A helical surface that mixes glutamines, lysines and an arginine with patches of alanine, leucine and tryptophan poses a double problem: a binder must cover the greasy parts while finding partners for the polar groups it takes out of water. Here the surface belongs to an integrase from a Hyphomicrobiales bacterium, possibly a single domain of it, and the binder is a nanobody.

Target: MTKGEAEKAIRQLCHQWRRAEGYSHTPVTDLNFSAFYDWLARNHGAKLEFKTTSDVRYNVQTWFDREFRRP

Starting nanobody: QVQLVESGGGLVQSGDSLRLSCTASGRISDFLIVGWYRQAPGKRRELVADISSGGITVYADSVKGRFTISRDNTKDTVYLQMNSLKPEDTAVYYCNAEDLETLEEYWGKGTQVTVSS

Predicted structure:
């Protein structure tokens, strides 16, 4: 899949992960990226199969941080 | 504003199947996640399954392989097919929608599912 398709899917999956794990009301500072990444790899590994010139995990970290970050 | 109407609950025996329906109406956005939570007596409400506007499904570990969530975009309806039901699945099942752009949540009134042994 393209990087753009993966980004859209993974940003939605950040919220689906939070809902499934019972973190809907957990402060964003307590959300663990490594836990999300491991969950994503186990349950939706196909979403990590995209072309990129950079590291896949780095891109996913960037999208996770953006999705839960506040200005 | 989104309104959610559930149907399909009932009393069944262990091993039976049920299909829940949730029809959405009102201002439906492209960012809406729709799914099902359940709450058994004395327990907290927990996610059962949801489906994103892009068709990505997520399931609770306790229902994986037994429940299937699907979406009919022509009817604005989400279905939960519940197979191999167990007494532990007994709960009120609530349709839920969350708009990921606005973070607004919408809840149905709930439908009782009771699984006798």
């Amino acid at each position: 899949m393209t990087k753009g398709e993966a980004e859209k899917a993974i940003r939605q999956l950040c919220h689906q992960w939070r809902r499934a794990e019972g973190y809907s009301h957990t402060p964003v500072t307590d959300l663990n990226f490594s836990a999300f990444y491991d969950w994503l790899a186990r349950n939706h590994g196909a979403k990590l199969e995209f072309k990129t010139t950079s590291d896949v995990r780095y891109n996913v970290q960037t999208w996770f941080d953006r999705e839960f970050r506040r200005p | 504003q989104v309104q959610l109407v559930e149907s399909g609950g009932g009393l069944v025996q262990s091993g039976d199947s049920l299909r829940l329906s949730c029809t959405a109406s009102g201002r439906i956005s492209d960012f809406l996640i729709v799914g099902w939570y359940r709450q058994a007596p004395g327990k907290r409400r927990e996610l059962v399954a949801d489906i994103s506007s892009g068709g990505i499904t997520v399931y609770a570990d306790s229902v994986k392989g037994r429940f299937t969530i699907s979406r009919d975009n022509t009817k604005d309806t989400v279905y939960l097919q519940m197979n191999s039901l167990k007494p532990e699945d007994t709960a009120v099942y609530y349709c839920n929608a969350e708009d990921l752009e606005t973070l607004e949540e919408y809840w149905g009134k709930g439908t009782q599912v009771t699984v006798s042994s």

All structures and binding outcomes here are computed, and none is measured. Numbering is sequential along each chain, not by an antibody scheme. Every mutation is in the nanobody, and each step builds on the best design so far, the template.

We begin with I33Q+V58Y. I33 in CDR1 and V58 in CDR2 both rest against target Q16, and V58 also meets target W39. Predicted binding is much weaker, and no reliable bound structure emerges. A polar group at 33 or a bulky ring at 58 could disturb the packing around that glutamine.

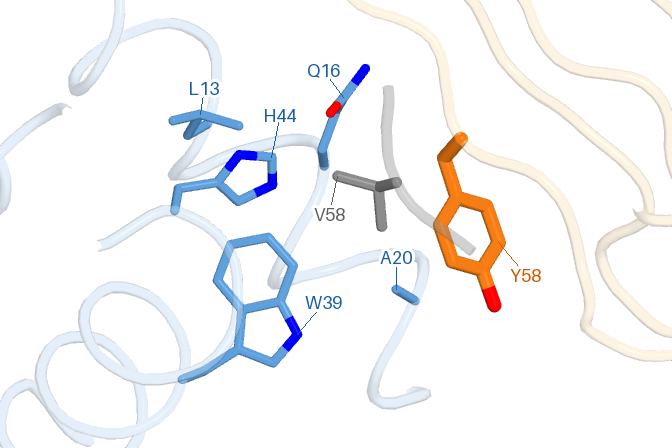
V58Y near target Q16 and W39, with the old side chain gray, the new one orange and target residues blue. These views use one predicted model apiece and draw its polar contacts as dashes; only those that persist from model to model count as bonds in the text.

S52T+I56Y changes a serine that hydrogen-bonds to target Q12 and an isoleucine lying across target A9, L13 and K47. The pair comes out behind in the prediction. T52 keeps the bond, but Y56 trades target L13 for Q12, and nanobody S53 loses its own bond to Q12. The ring probably fits this patch less well than an aliphatic chain.

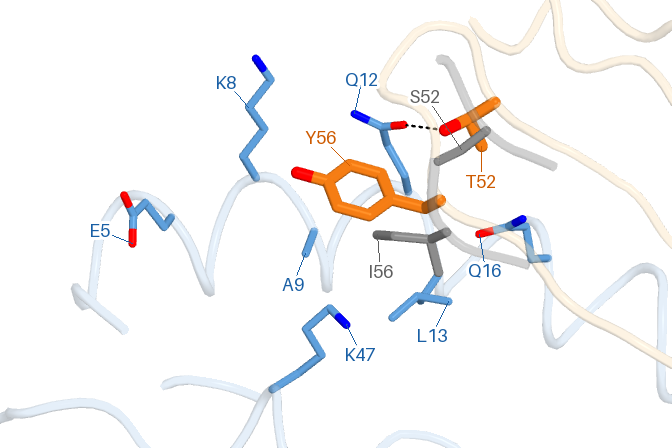
S52T+I56Y beside target A9, Q12, L13 and K47.

Next, D50N+N96S alters two partners of target R19: D50 forms a salt bridge with it while hydrogen-bonding to target Q16, and N96 in CDR3 hydrogen-bonds to it. This is expected to hurt badly. The nanobody can no longer be placed with confidence, plausibly because the arginine loses both a countercharge and an amide partner.

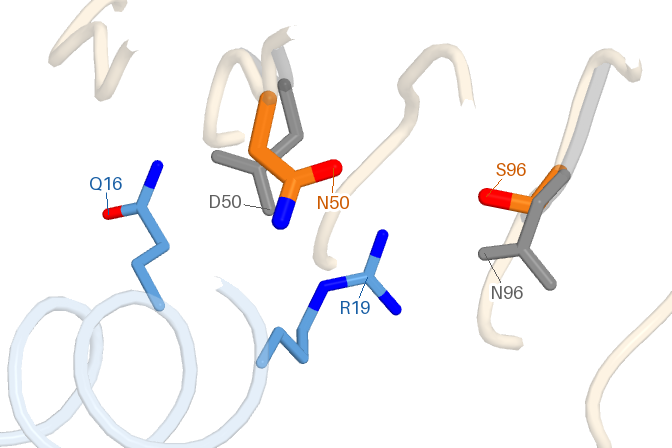
D50N+N96S overlaid on the template's pose, with target Q16 and R19.

D50I+E98K replaces both acids that form salt bridges with target R19. The variant is far inferior by the score, and its position on the target is uncertain. Removing two negative charges and adding a positive one likely makes a poor home for arginine.

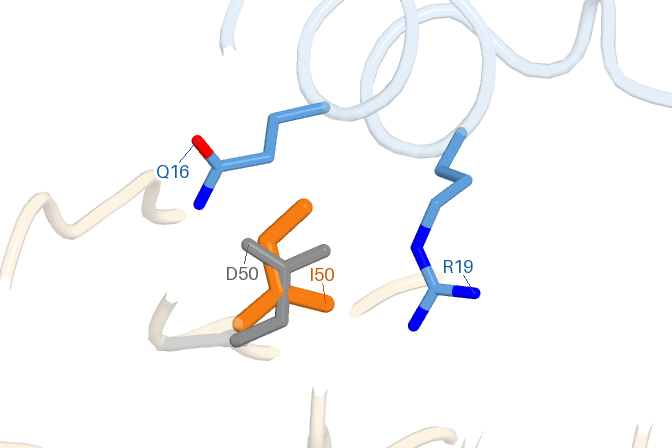
D50I overlaid on the template's pose, near target Q16 and R19.

With S52K+E98D, the serine bonded to target Q12 grows long and charged, while the glutamate paired with target R19 shortens. Predicted binding is again much weaker, with no dependable structure. Lysine may be too large for position 52, though the shorter acid could contribute.

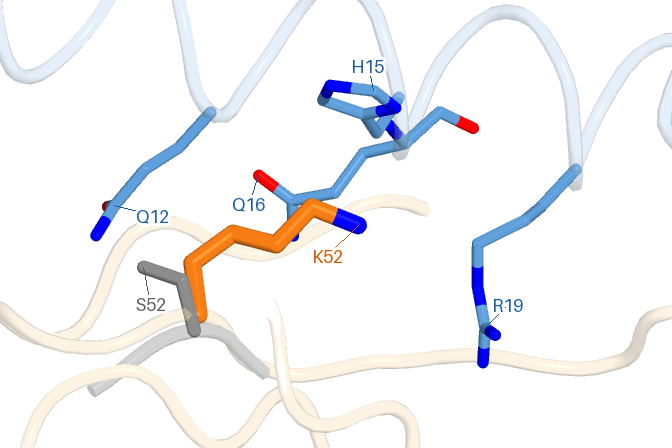
S52K set on the template's pose, among target Q12, H15 and Q16.

S52N+I56V revisits the hydrogen bond to target Q12 and the packing on target A9, L13 and K47. The prediction is essentially unchanged, so the template stays. N52 bonds to target Q16 instead, V56 keeps L13 and its backbone bond to Q16, and nanobody S53 adds a backbone bond to Q12. New polar contacts may offset the lost packing.

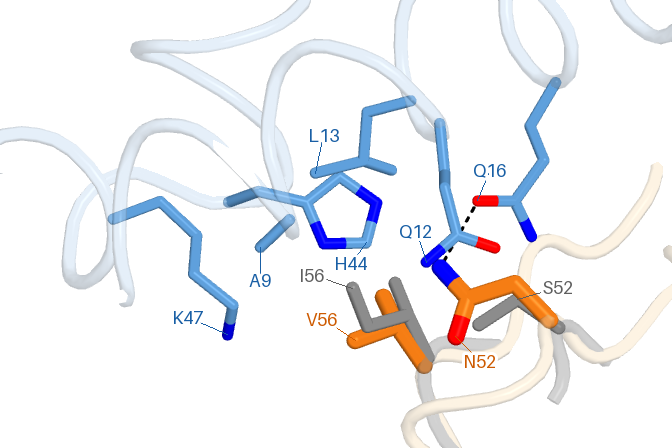
S52N+I56V with target Q12, L13 and Q16.

D50M+S53R swaps the aspartate spanning target Q16 and R19, along with a serine bonded to target Q12. It falls far behind in the prediction and yields no trustworthy complex. Methionine cannot replace the salt bridge, and extra positive charge may be unwelcome on this basic surface.

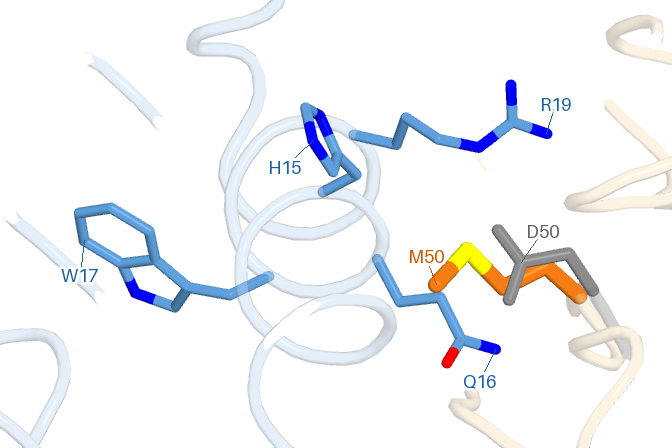
D50M superposed on the template's pose, beside target Q16 and R19.

The next step is S53N+G54I+L103H. S53 hydrogen-bonds to target Q12, G54 only grazes it, and L103 has no lasting contact. Predicted binding is stronger, and all three mutations enter the template. N53 keeps the bond and I54 lies against target K8 and Q12, although nanobody I56 loses target K47. H103 makes no steady contact, so the added packing at 54 is an attractive explanation, but it is not tested alone.

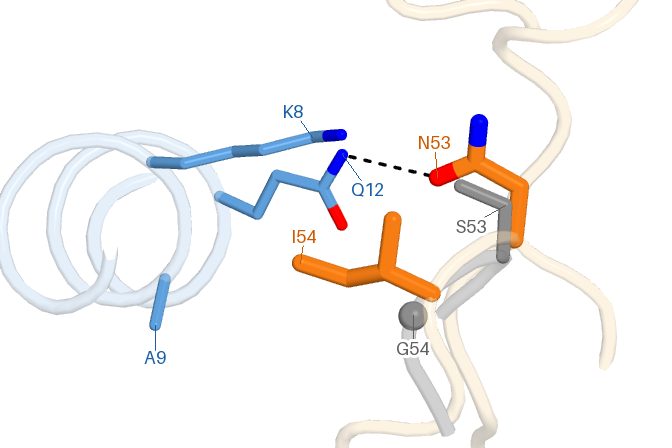
S53N+G54I next to target K8, A9 and Q12.

In I51L+I56F+L100I, the outgoing I51 brushes target Q16, I56 covers target A9 and L13, and L100 leans on target Q12 and H15. The result is far inferior by the score. L51 remains marginal, F56 reaches target K47 but abandons L13, and I100 retains only H15. Nanobody S52 also loses its bond to Q12. A second ring at 56 has now missed L13, suggesting a shape mismatch.

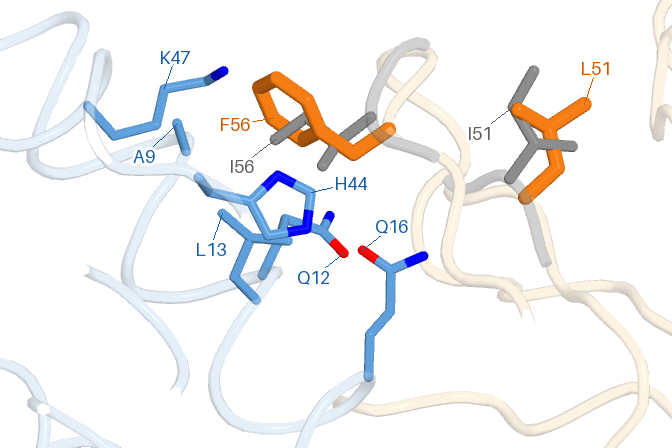
I51L+I56F with target A9, L13, Q16 and K47.

S52Y+N96W puts aromatics in place of small hydrogen-bonding partners of target Q12 and R19. Modelled binding is much weaker. No clear binding mode remains, perhaps because the rings need more room than the interface offers.

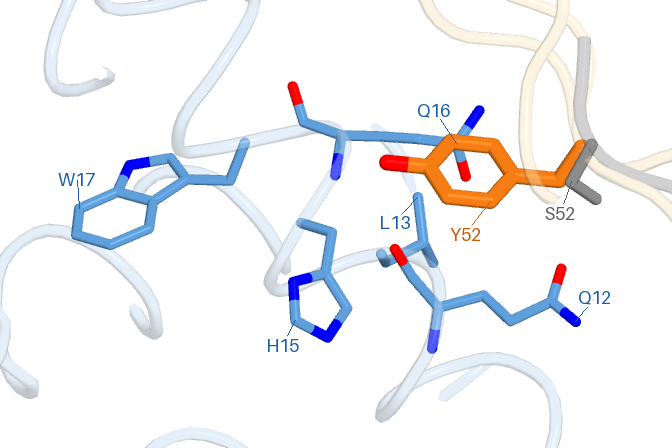
S52Y overlaid on the template's pose, near target Q12, H15 and Q16.

D50E+N53G+V58I lengthens the acid at target Q16 and R19, removes the amide bonded to target Q12, and enlarges the valine on target Q16 and W39. The combination is expected to hurt severely and gives no reliable placement. Charge alone may be insufficient at 50, although the other mutations cloud that reading.

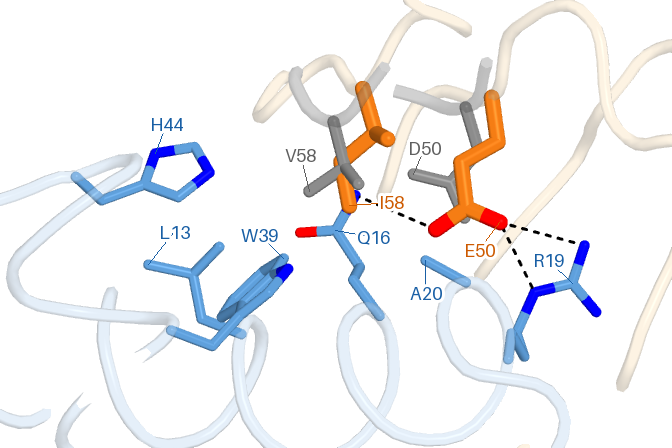
D50E+V58I among target Q16, R19 and W39.

V58I+L100G repeats that enlargement at target Q16 and W39 while removing the leucine side chain from target Q12 and H15. Predicted binding is weaker. I58 keeps both neighbors, G100 disengages, and nanobody L32 and I33 take up target H15. However, framework L47 loses target R19 and framework K64 loses its bond to target N43, so the nanobody may sit less snugly.

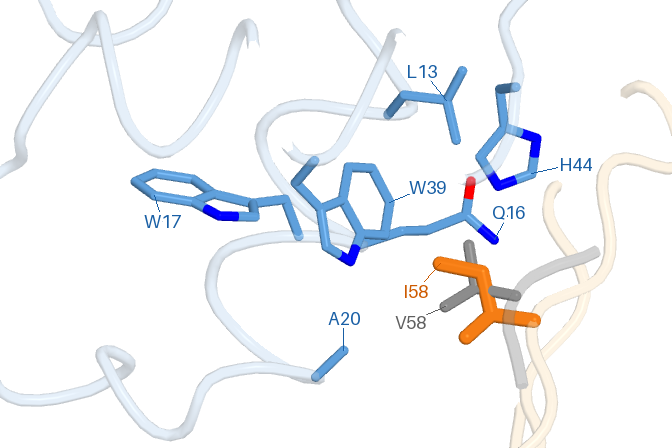
V58I beside target Q16, A20 and W39.

I33L+I51F changes two isoleucines, the first packed against target Q16 and the second hardly reaching it. The variant comes out behind in the prediction. L33 adds target R19 and F51 stays peripheral, so the contacts do not explain the loss.

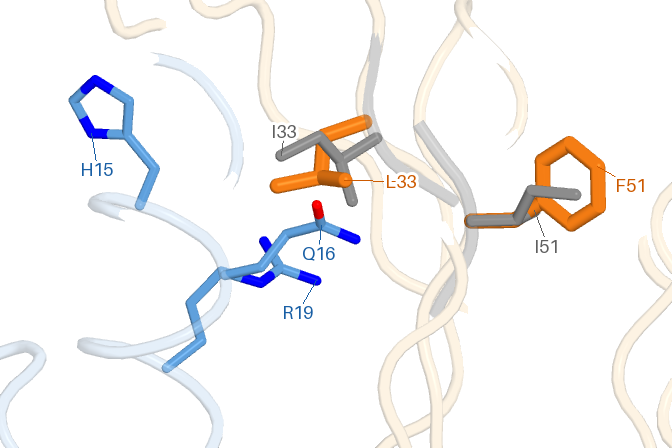
I33L+I51F with target H15, Q16 and R19.

E98L+L100Q exchanges an acid paired with target R19 for leucine, and the leucine on target Q12 and H15 for glutamine. This comes out ahead in the prediction and becomes the template. L98 only skims R19 and Q100 has no steady contact, but nanobody L32 now packs against target Q12 and H15, and I33 against H15. That CDR1 packing may contribute, though it did not rescue V58I+L100G. The salt bridge from 98 appears dispensable, perhaps because D50 still supplies a countercharge.

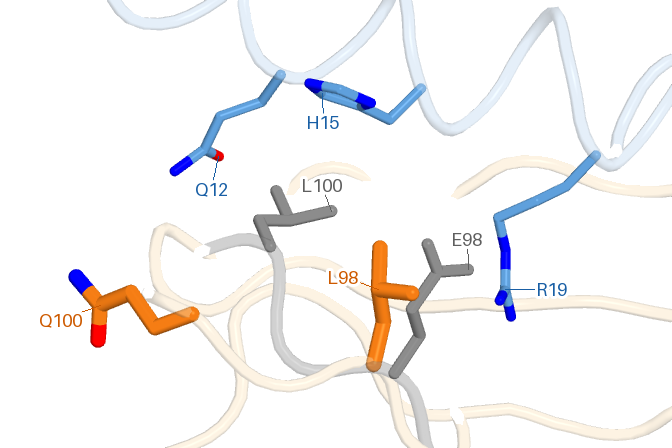
E98L+L100Q near target Q12, H15 and R19.

S52G+G55D removes the hydroxyl bonded to target Q12 and adds an acid where glycine has no stable contact. The design is superior by the score, and both mutations carry forward. G52 scarcely meets the target and D55 stays free of it. Nanobody N53 switches to a backbone hydrogen bond with target Q12, I54 gains one too, and H103 reaches target H15. The pair may let CDR2 settle closer to the helix.

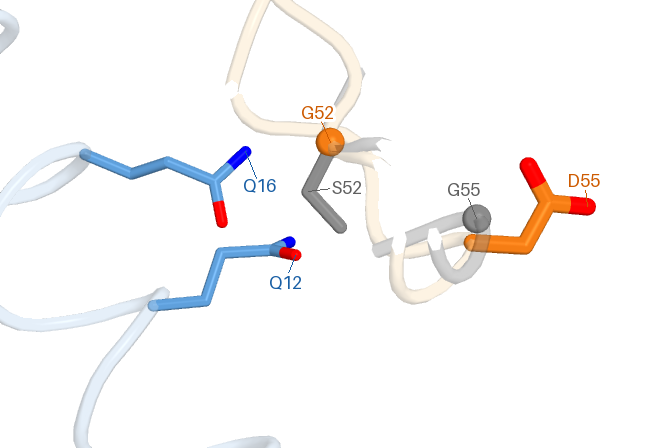
S52G+G55D beside target Q12 and Q16.

G52V+I56V adds a branched side chain where glycine grazes target Q12 and Q16, and trims the isoleucine on target A9, L13 and K47. Predicted binding is far weaker, without a credible complex. Since I56V was tolerated alongside S52N, crowding at 52 is the likelier cause.

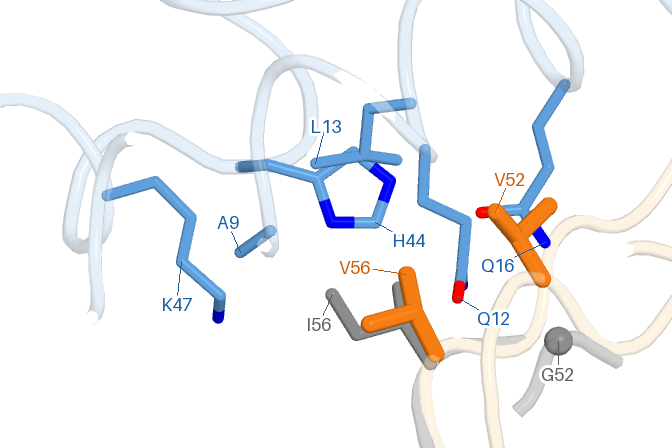
G52V+I56V set on the template's pose, with target Q12, L13 and Q16.

The best design overall carries S52G+S53N+G54I+G55D+E98L+L100Q+L103H. Its predicted binding is much stronger than that of the start, and its interface is confidently modelled.

Final nanobody: QVQLVESGGGLVQSGDSLRLSCTASGRISDFLIVGWYRQAPGKRRELVADIGNIDITVYADSVKGRFTISRDNTKDTVYLQMNSLKPEDTAVYYCNALDQETHEEYWGKGTQVTVSS

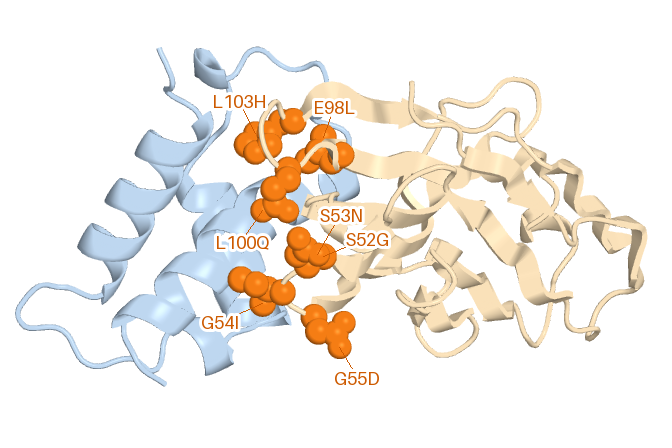
The final complex, with the target pale blue, the nanobody pale orange and side chains that differ from the start as orange spheres.

The predictions favor a binder organized around target Q12, Q16 and R19. Keep nanobody D50, which serves both Q16 and R19, and surround the arginine with N96, E105 and framework Y37 and L47. Glycine at 52, together with D55, suits a loop whose positions 53 and 54 make backbone hydrogen bonds with target Q12. Moderate aliphatic side chains supply most of the packing: I54 on target K8 and A9, I56 on A9, L13 and K47, V58 on Q16 and W39, and L32, I33 and L98 around H15.

Although these mutations are only ever tested in combination, the predictions argue against replacing D50 or N96, putting large or beta-branched residues at 52, placing aromatics at 56, or enlarging V58.